# Reading a binder's interface on a GST-like domain

A tyrosine flanked by phenylalanines marks the site on our target, a GST C-terminal domain-containing protein from Iodidimonas nitroreducens. Our binder is a helical minibinder of 69 residues. Every structure and outcome here is computed, with no affinity measurement behind it.

Target sequence: MVIVESHDIIRYLDDHFPGPKLMPASHDEAARIRPWMELGDALQMSIKSLTYDRLFRDKFPPTEEKCAFYAAHQRNPDLVAFYRRFLDGFDPEDLKHYDEAVADFLARTNDQLGKTAWLAGDAITLADFSAVVNVHRATKLGHDLAAYPATLAWYETIEARPSFHQAITSYVP

Starting binder: MSKAKEAAKRLAEMFRKSEKKMFEFSRHYPNPNMVQTLSILAIAGKLDEEIDKAVEELLEKIIKDLEER

The predicted pose of the binder on its target:
């Protein structure tokens, strides 16, 4: 059943084409991009857990049968373990921590965007394109960007781009 | 014309039409943010030729996998 070994493909792209190589950047600019990419990667468990708990649980309820099926067929043990936690129910203290991590991420973008036009400086980079996906998902999880005015302004600028609309915001439930 | 661009548009349309497909995508993929970031870059024409080809292959594999579900 495992159809896309995304971990291996992303690892290859990250190892061979780290974030700065996907969009050409100076040495100094690459150093400013990397922390944002790392912060965004660290946030993925928080966003995914909240999404499953708040947006997917009612429509796609987990079952022991599916958990056993994934344990037998999924090659990525982290995905199997994640589905087990989805089935067992996420610890409420973990969910609180996940929301705090999302809010912290938004606060960090807001602080930086009060100082520079883009997350890594004066030009849009991979840091912005990666972060905007996280910010978009945070809004779907109920985080109000009005509390982060610099992030909101930046998000609206990127949201207006056709590439973002075609890839992400054109989604209609 | 970029082949990754067309794959990215097809994937986005699939998600636009089906929340179940988004659920299956996120269940199978440990870092869906990177896939969506690559989709934005592909549509914007920001990938060089070698990376565009690798991204197309990734996105087509994801689309095919999701169509089988």
């Amino acid at each position: 059943m495992v159809i896309v070994e995304s971990h291996d493909i992303i690892r290859y792209l990250d190892d061979h084409f780290p974030g700065p190589k996907l969009m050409p950047a100076s040495h100094d600019e690459a150093a400013r991009i990397r922390p944002w990419m790392e912060l965004g990667d660290a946030l993925q468990m928080s966003i995914k857990s909240l999404t499953y708990d708040r947006l997917f649980r009612d429509k796609f309820p987990p079952t022991e049968e599916k958990c056993a099926f994934y344990a037998a067929h999924q090659r990525n043990p982290d995905l199997v373990a994640f589905y087990r936690r989805f089935l067992d129910g996420f610890d409420p203290e973990d969910l609180k921590h996940y929301d705090e991590a999302v809010a912290d991420f938004l606060a960090r973008t807001n602080d930086q965007l009060g100082k520079t036009a883009w997350l890594a400086g004066d030009a849009i980079t991979l840091a912005d394109f990666s972060a905007v996906v996280n910010v978009h998902r945070a809004t779907k999880l109920g985080h109000d960007l009005a509390a982060y005015p610099a992030t909101l302004a930046w998000y609206e600028t990127i949201e207006a781009r056709p590439s973002f609309h075609q890839a992400i915001t054109s989604y209609v439930p | 014309m970029s082949k990754a661009k067309e794959a990215a548009k097809r994937l986005a349309e699939m998600f636009r039409k089906s929340e179940k497909k988004m659920f299956e995508f996120s269940r199978h993929y440990p870092n869906p943010n990177m896939v969506q970031t690559l989709s934005i870059l592909a549509i914007a024409g920001k990938l060089d030729e070698e990376i565009d080809k690798a991204v197309e292959e990734l996105l087509e594999k994801i689309i095919k996998d999701l169509e089988e579900r």

Each mutant makes one substitution in the binder and is compared with the best design so far, initially the starting sequence.

## 1. I43L

Q: Is predicted binding worse or better with I43L?

A: Neither; it is about unchanged. In binder helix 3, isoleucine lies against the target's S163, Q166 and A167. Leucine keeps S163 and A167 but lets go of Q166. Either greasy shape seems adequate, and I43 stays.

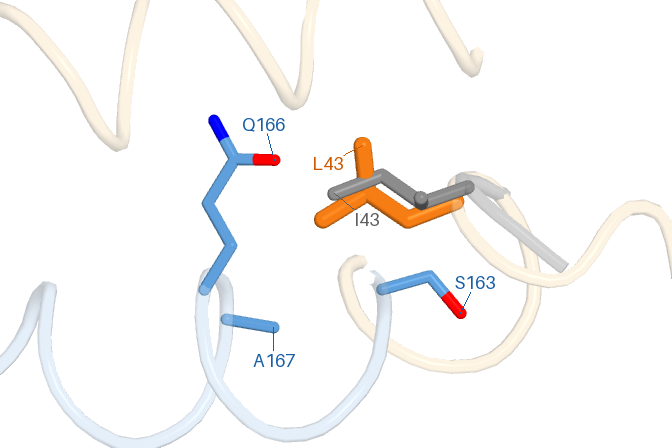
I43L beside target S163, Q166 and A167, with the old side chain gray, the new one orange and target residues blue. In every panel, a dashed line is a polar contact in that particular model; the text counts only contacts that most of the models share.

## 2. L41V

Q: Could you say whether L41V is predicted to favour binding?

A: It is neutral. Leucine in helix 3 rests on the target's F129, and the shorter valine still reaches that ring, which probably explains the tolerance. L41 remains.

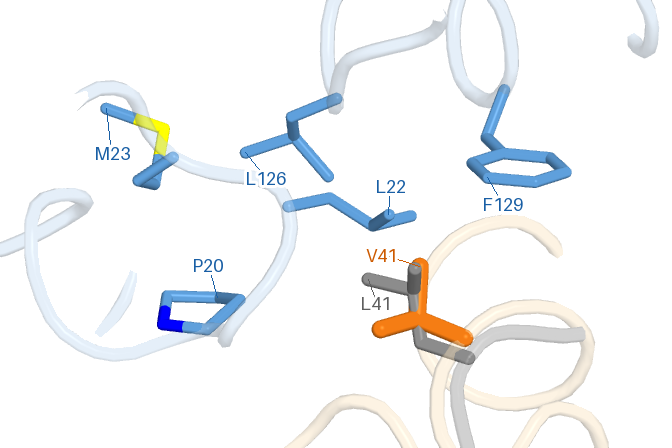
L41V with target L22, M23, L126 and F129.

## 3. E19K

Q: Is the target expected to be bound less tightly after E19K?

A: Yes, far less tightly. The glutamate in helix 2 forms a salt bridge with target K59 and leans on target F60. With lysine, the model finds no dependable placement for the binder. Turning an attraction into repulsion between positive charges is the likely cause, and E19 is kept.

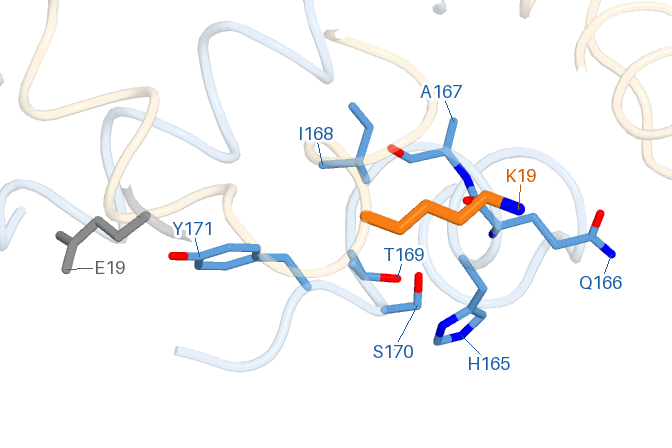
E19K overlaid on the earlier pose, with target residues H165 through Y171.

## 4. R16L

Q: In the model, does R16L bind less well than the best design so far?

A: Yes, less well. Arginine in helix 1 lies along target S170 and Y171, whereas leucine only grazes S170. Binder A12 also leaves target A167, and binder N33 loses its hydrogen bond to target S130. Leucine may lack the reach for this fairly polar edge. We keep R16.

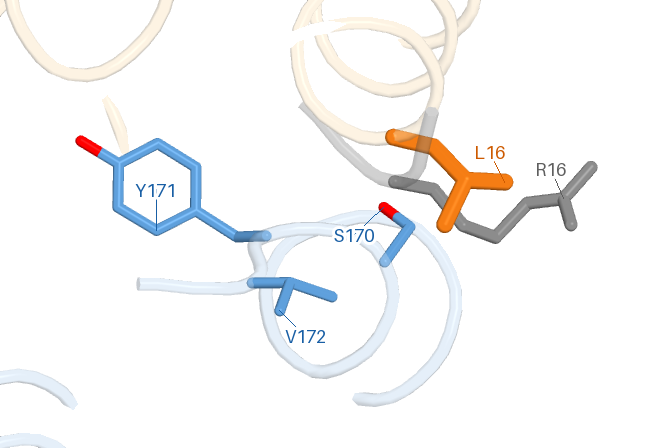
R16L near target S170, Y171 and V172.

## 5. S39Y

Q: Is modelled binding worse or better with S39Y?

A: Neither. Serine in helix 3 hardly meets target A167, while tyrosine reaches target Y171. However, binder A12, Q36 and I40 lose contact with target A167, I168 and S163, respectively. Gain and losses may cancel, and S39 stays.

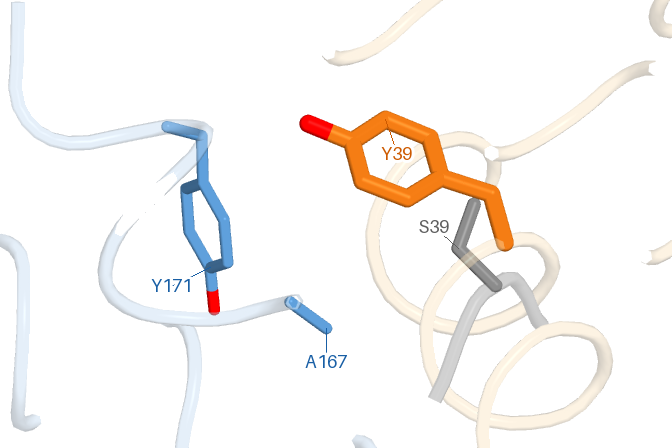
S39Y with target A167 and Y171.

## 6. I40N

Q: Would you expect I40N to be a favourable change for binding?

A: No, it is predicted to be highly unfavourable. This helix 3 isoleucine nestles among target F129, S163, F164, A167 and I168. The asparagine mutant cannot be placed with any certainty. A largely hydrophobic pocket probably offers too little to repay an amide for leaving water. I40 is retained.

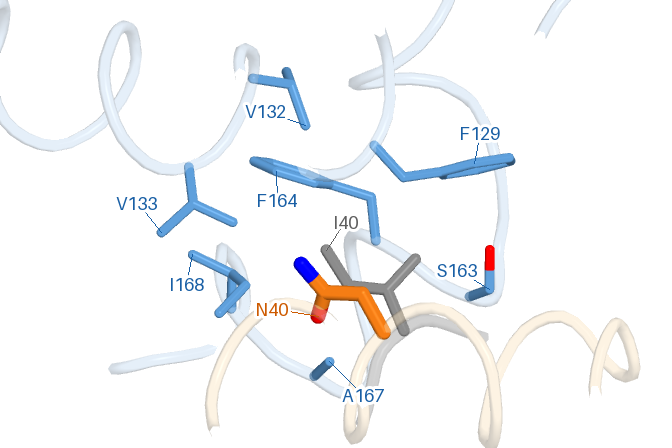
I40N overlaid on the earlier pose, among target F129, F164, A167 and I168.

## 7. K61N

Q: Does the model bind the target less tightly after K61N?

A: No, about equally tightly. Lysine in helix 4 skims target V4, and asparagine skims target V2, S6 and I9. Neither engages firmly, and a few contacts gained elsewhere bring no clear benefit. K61 stays.

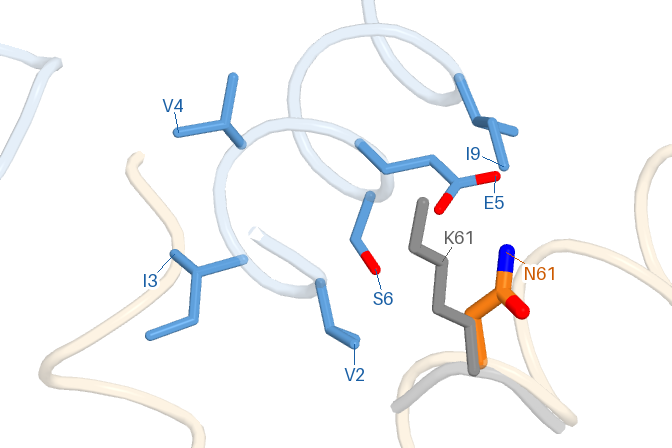
K61N near target V2, V4, S6 and I9.

## 8. F23L

Q: Is F23L predicted to bind less well than the best design so far?

A: Yes, far less well. Phenylalanine in helix 2 sits in an aromatic cluster of target Y52, F56, F60 and F86. With leucine, no trustworthy complex emerges. Greasiness alone seems insufficient where a broad, flat ring can meet other rings. We keep F23.

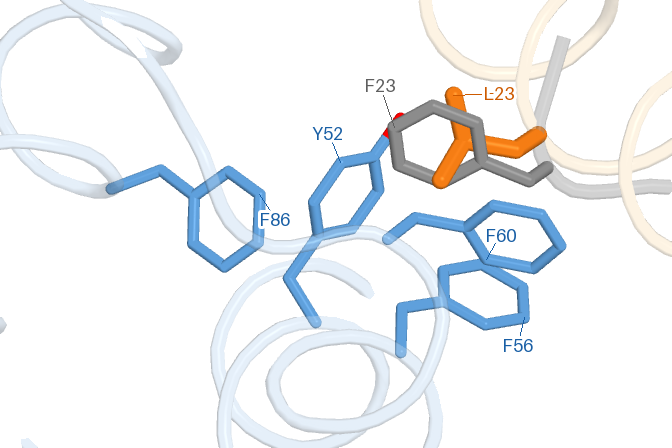
F23L with target Y52, F56, F60 and F86.

## 9. F23Y

Q: Is computed binding worse or better with F23Y?

A: Neither. Tyrosine preserves phenylalanine's contacts with target Y52, F56 and F60, though not F86. Set beside the leucine mutant, this suggests that the ring is what matters, and that a hydroxyl is tolerated without helping. F23 remains.

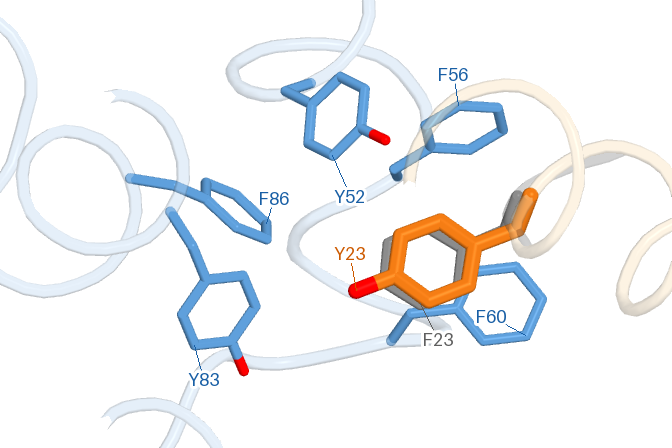
F23Y among target Y52, F56, F60, Y83 and F86.

## 10. L58V

Q: Could you say whether the model finds L58V favourable for binding?

A: Neither favourable nor harmful. Leucine in helix 4 touches target I9, and valine touches both I9 and L13. Binder L38 and A54 also pick up target L22 and F17. This hydrophobic patch appears to accept either size, and L58 stays.

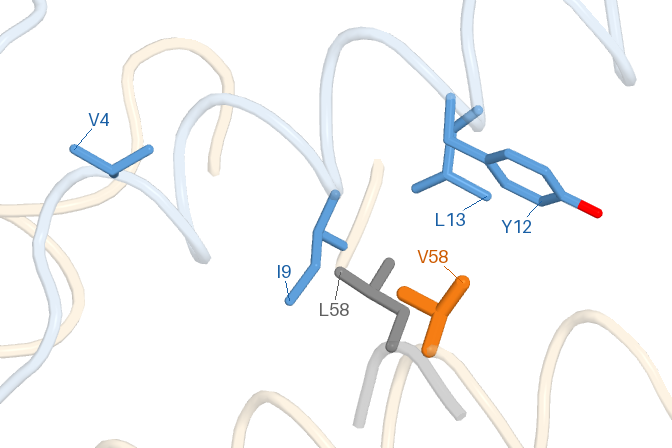
L58V beside target I9, Y12 and L13.

## 11. Y29M

Q: Is the target predicted to be held less tightly after Y29M?

A: No, about as tightly. The tyrosine, in the loop after helix 2, rests against target S6. Methionine instead makes a backbone hydrogen bond to target K48, while binder N33 loses its bond to target S130. The exchange looks even, so Y29 remains.

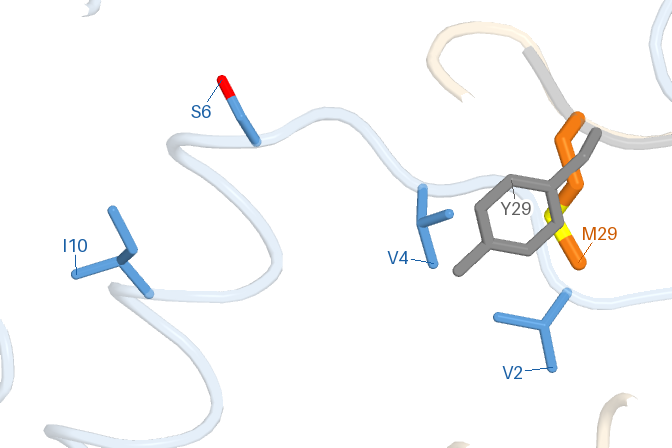
Y29M near target V2, V4, S6 and I10.

## 12. R27F

Q: Is R27F expected to bind less well than the best design so far?

A: No, it is predicted to bind far better. Arginine in helix 2 lies against target Y70 and Y83, with a hydrogen bond to Y70 and a backbone bond to target Y52. Phenylalanine gives up the Y70 bond, keeps the other contacts and adds target L79 and F82. The backbone bond to target K48 passes from binder S26 to F27, and nearby binder residues gain contacts too.

A neutral ring probably suits this aromatic, hydrophobic pocket better than a charged group that is costly to bury. R27F becomes the best design so far, and later mutants carry it.

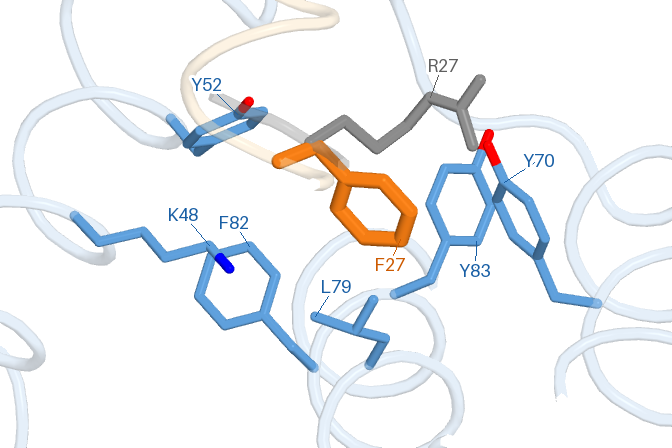
R27F with target K48, Y52, Y70, L79, F82 and Y83.

## 13. S26Y

Q: Is predicted binding worse or better with S26Y?

A: Better. Serine in helix 2 touches target Y52. Tyrosine keeps that contact and extends to a hydrogen bond with target R137. Around it, binder M22 gains target F56, binder A12 moves from target A167 to Y171, and binder H28 and P30 lose contacts.

The benefit plausibly comes from a ring that lies against Y52 while carrying a hydroxyl out to a polar partner. S26Y joins R27F in the best design so far.

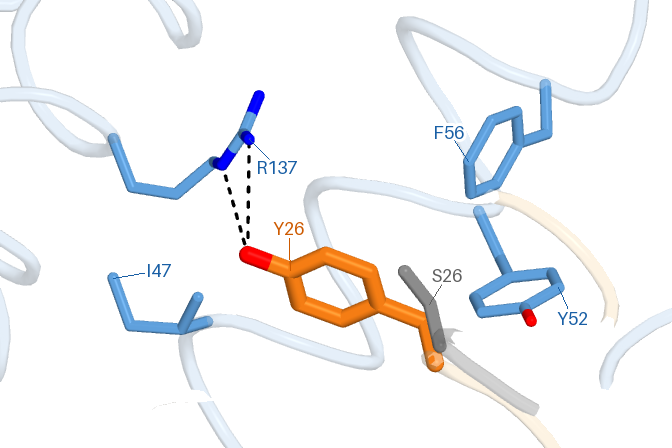
S26Y with target I47, Y52, F56 and R137.

## 14. R69I

Q: Would you say R69I is a favourable change for modelled binding?

A: It is neutral. The binder's last residue has no lasting target contact as arginine. Isoleucine settles against target V4, as do binder H28 and D65. Contacts at a flexible chain end may be worth little, and R69 stays.

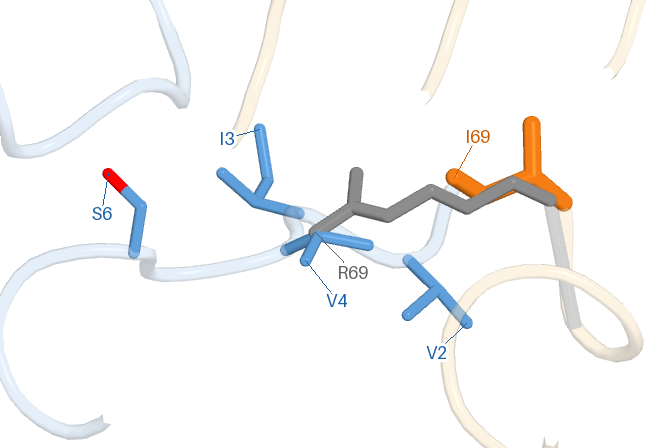
R69I near target V2, I3, V4 and S6.

## 15. L41P

Q: Is the target expected to be bound less tightly after L41P?

A: Yes, far less tightly. Leucine now contacts target M23 as well as F129, and with proline the model cannot settle on a binding arrangement. Valine was tolerated earlier, so smaller size is an unlikely explanation. Proline lacks the backbone NH that a helix uses and probably distorts helix 3 beside binder I40. L41 is kept.

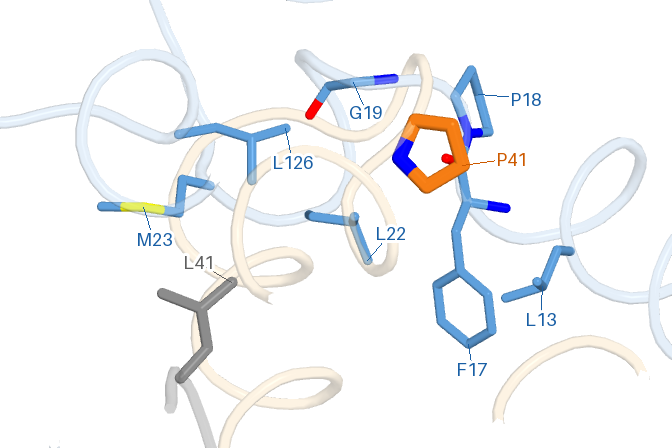
L41P overlaid on the earlier pose, with target F17, L22, M23 and L126.

## 16. P32N

Q: Does the model have P32N binding less well than the best design so far?

A: No, about as well. Proline at the start of helix 3 only brushes target Q44. Asparagine hydrogen bonds to target R137, but binder N31 loses its bond to target D41, amid other small shifts. One polar link seems to replace another, and P32 remains.

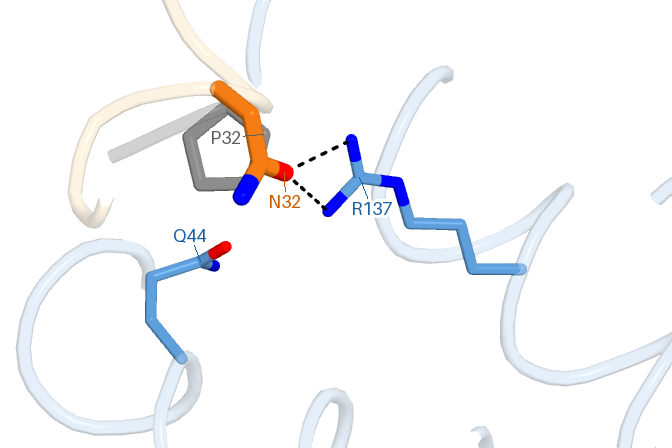
P32N with target Q44 and R137.

## 17. F27Y

Q: Is computed binding worse or better with F27Y?

A: Neither. Tyrosine retains the ring contacts with target Y70, L79, F82 and Y83 and the backbone bonds to target K48 and Y52. It adds a hydrogen bond to the backbone of target L79, which may only repay the cost of taking the hydroxyl out of water. F27 stays.

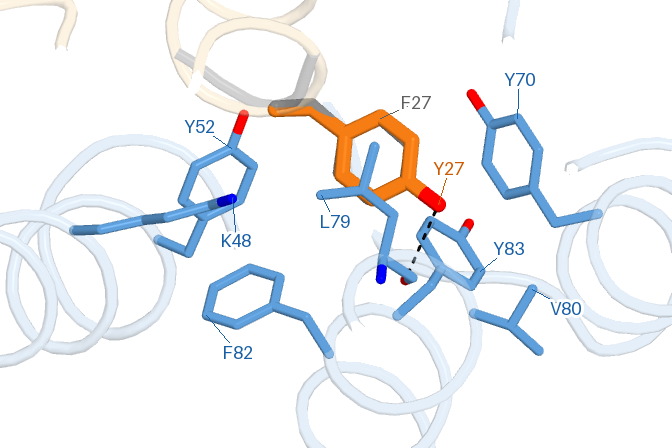
F27Y with target K48, Y52, Y70, L79, F82 and Y83.

## What the target wants

The best design overall carries S26Y and R27F. It is predicted to bind far better than the start, with a confidently modelled interface.

Final binder: MSKAKEAAKRLAEMFRKSEKKMFEFYFHYPNPNMVQTLSILAIAGKLDEEIDKAVEELLEKIIKDLEER

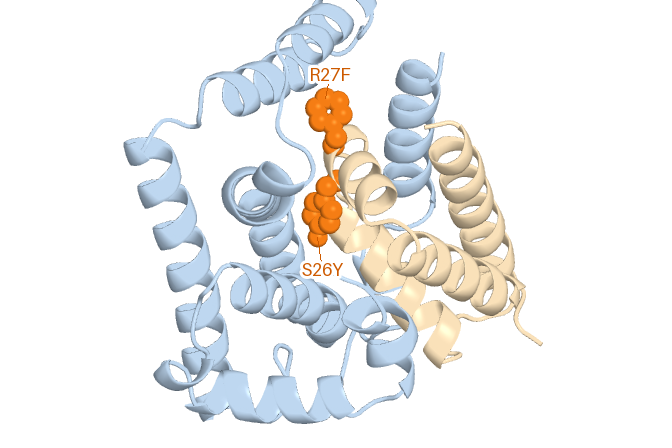
The final complex, with the target pale blue, the binder pale orange and side chains that differ from the start as orange spheres.

The predictions favour aromatic rings along binder helix 2. Position 23 takes phenylalanine or tyrosine against target Y52, F56 and F60, and position 27 takes either among target Y70, L79, F82 and Y83. At position 26 they favour tyrosine, which spans target Y52 and R137. They also favour glutamate at 19, opposite target K59. Arginine does better than leucine at 16, although it has no firm contact in the final complex.

On binder helix 3, the predictions favour hydrophobic isoleucine at 40, in the pocket of target F129, F164, A167 and I168. Leucine or valine serves at 41, and isoleucine or leucine at 43. The substitutions tried at binder positions 29, 32, 39, 58, 61 and 69 make little difference, even when they add contacts.

The models argue against a positive charge at 19, losing the ring at 23, a polar amide at 40 and proline at 41, and they much prefer a ring to arginine at 27.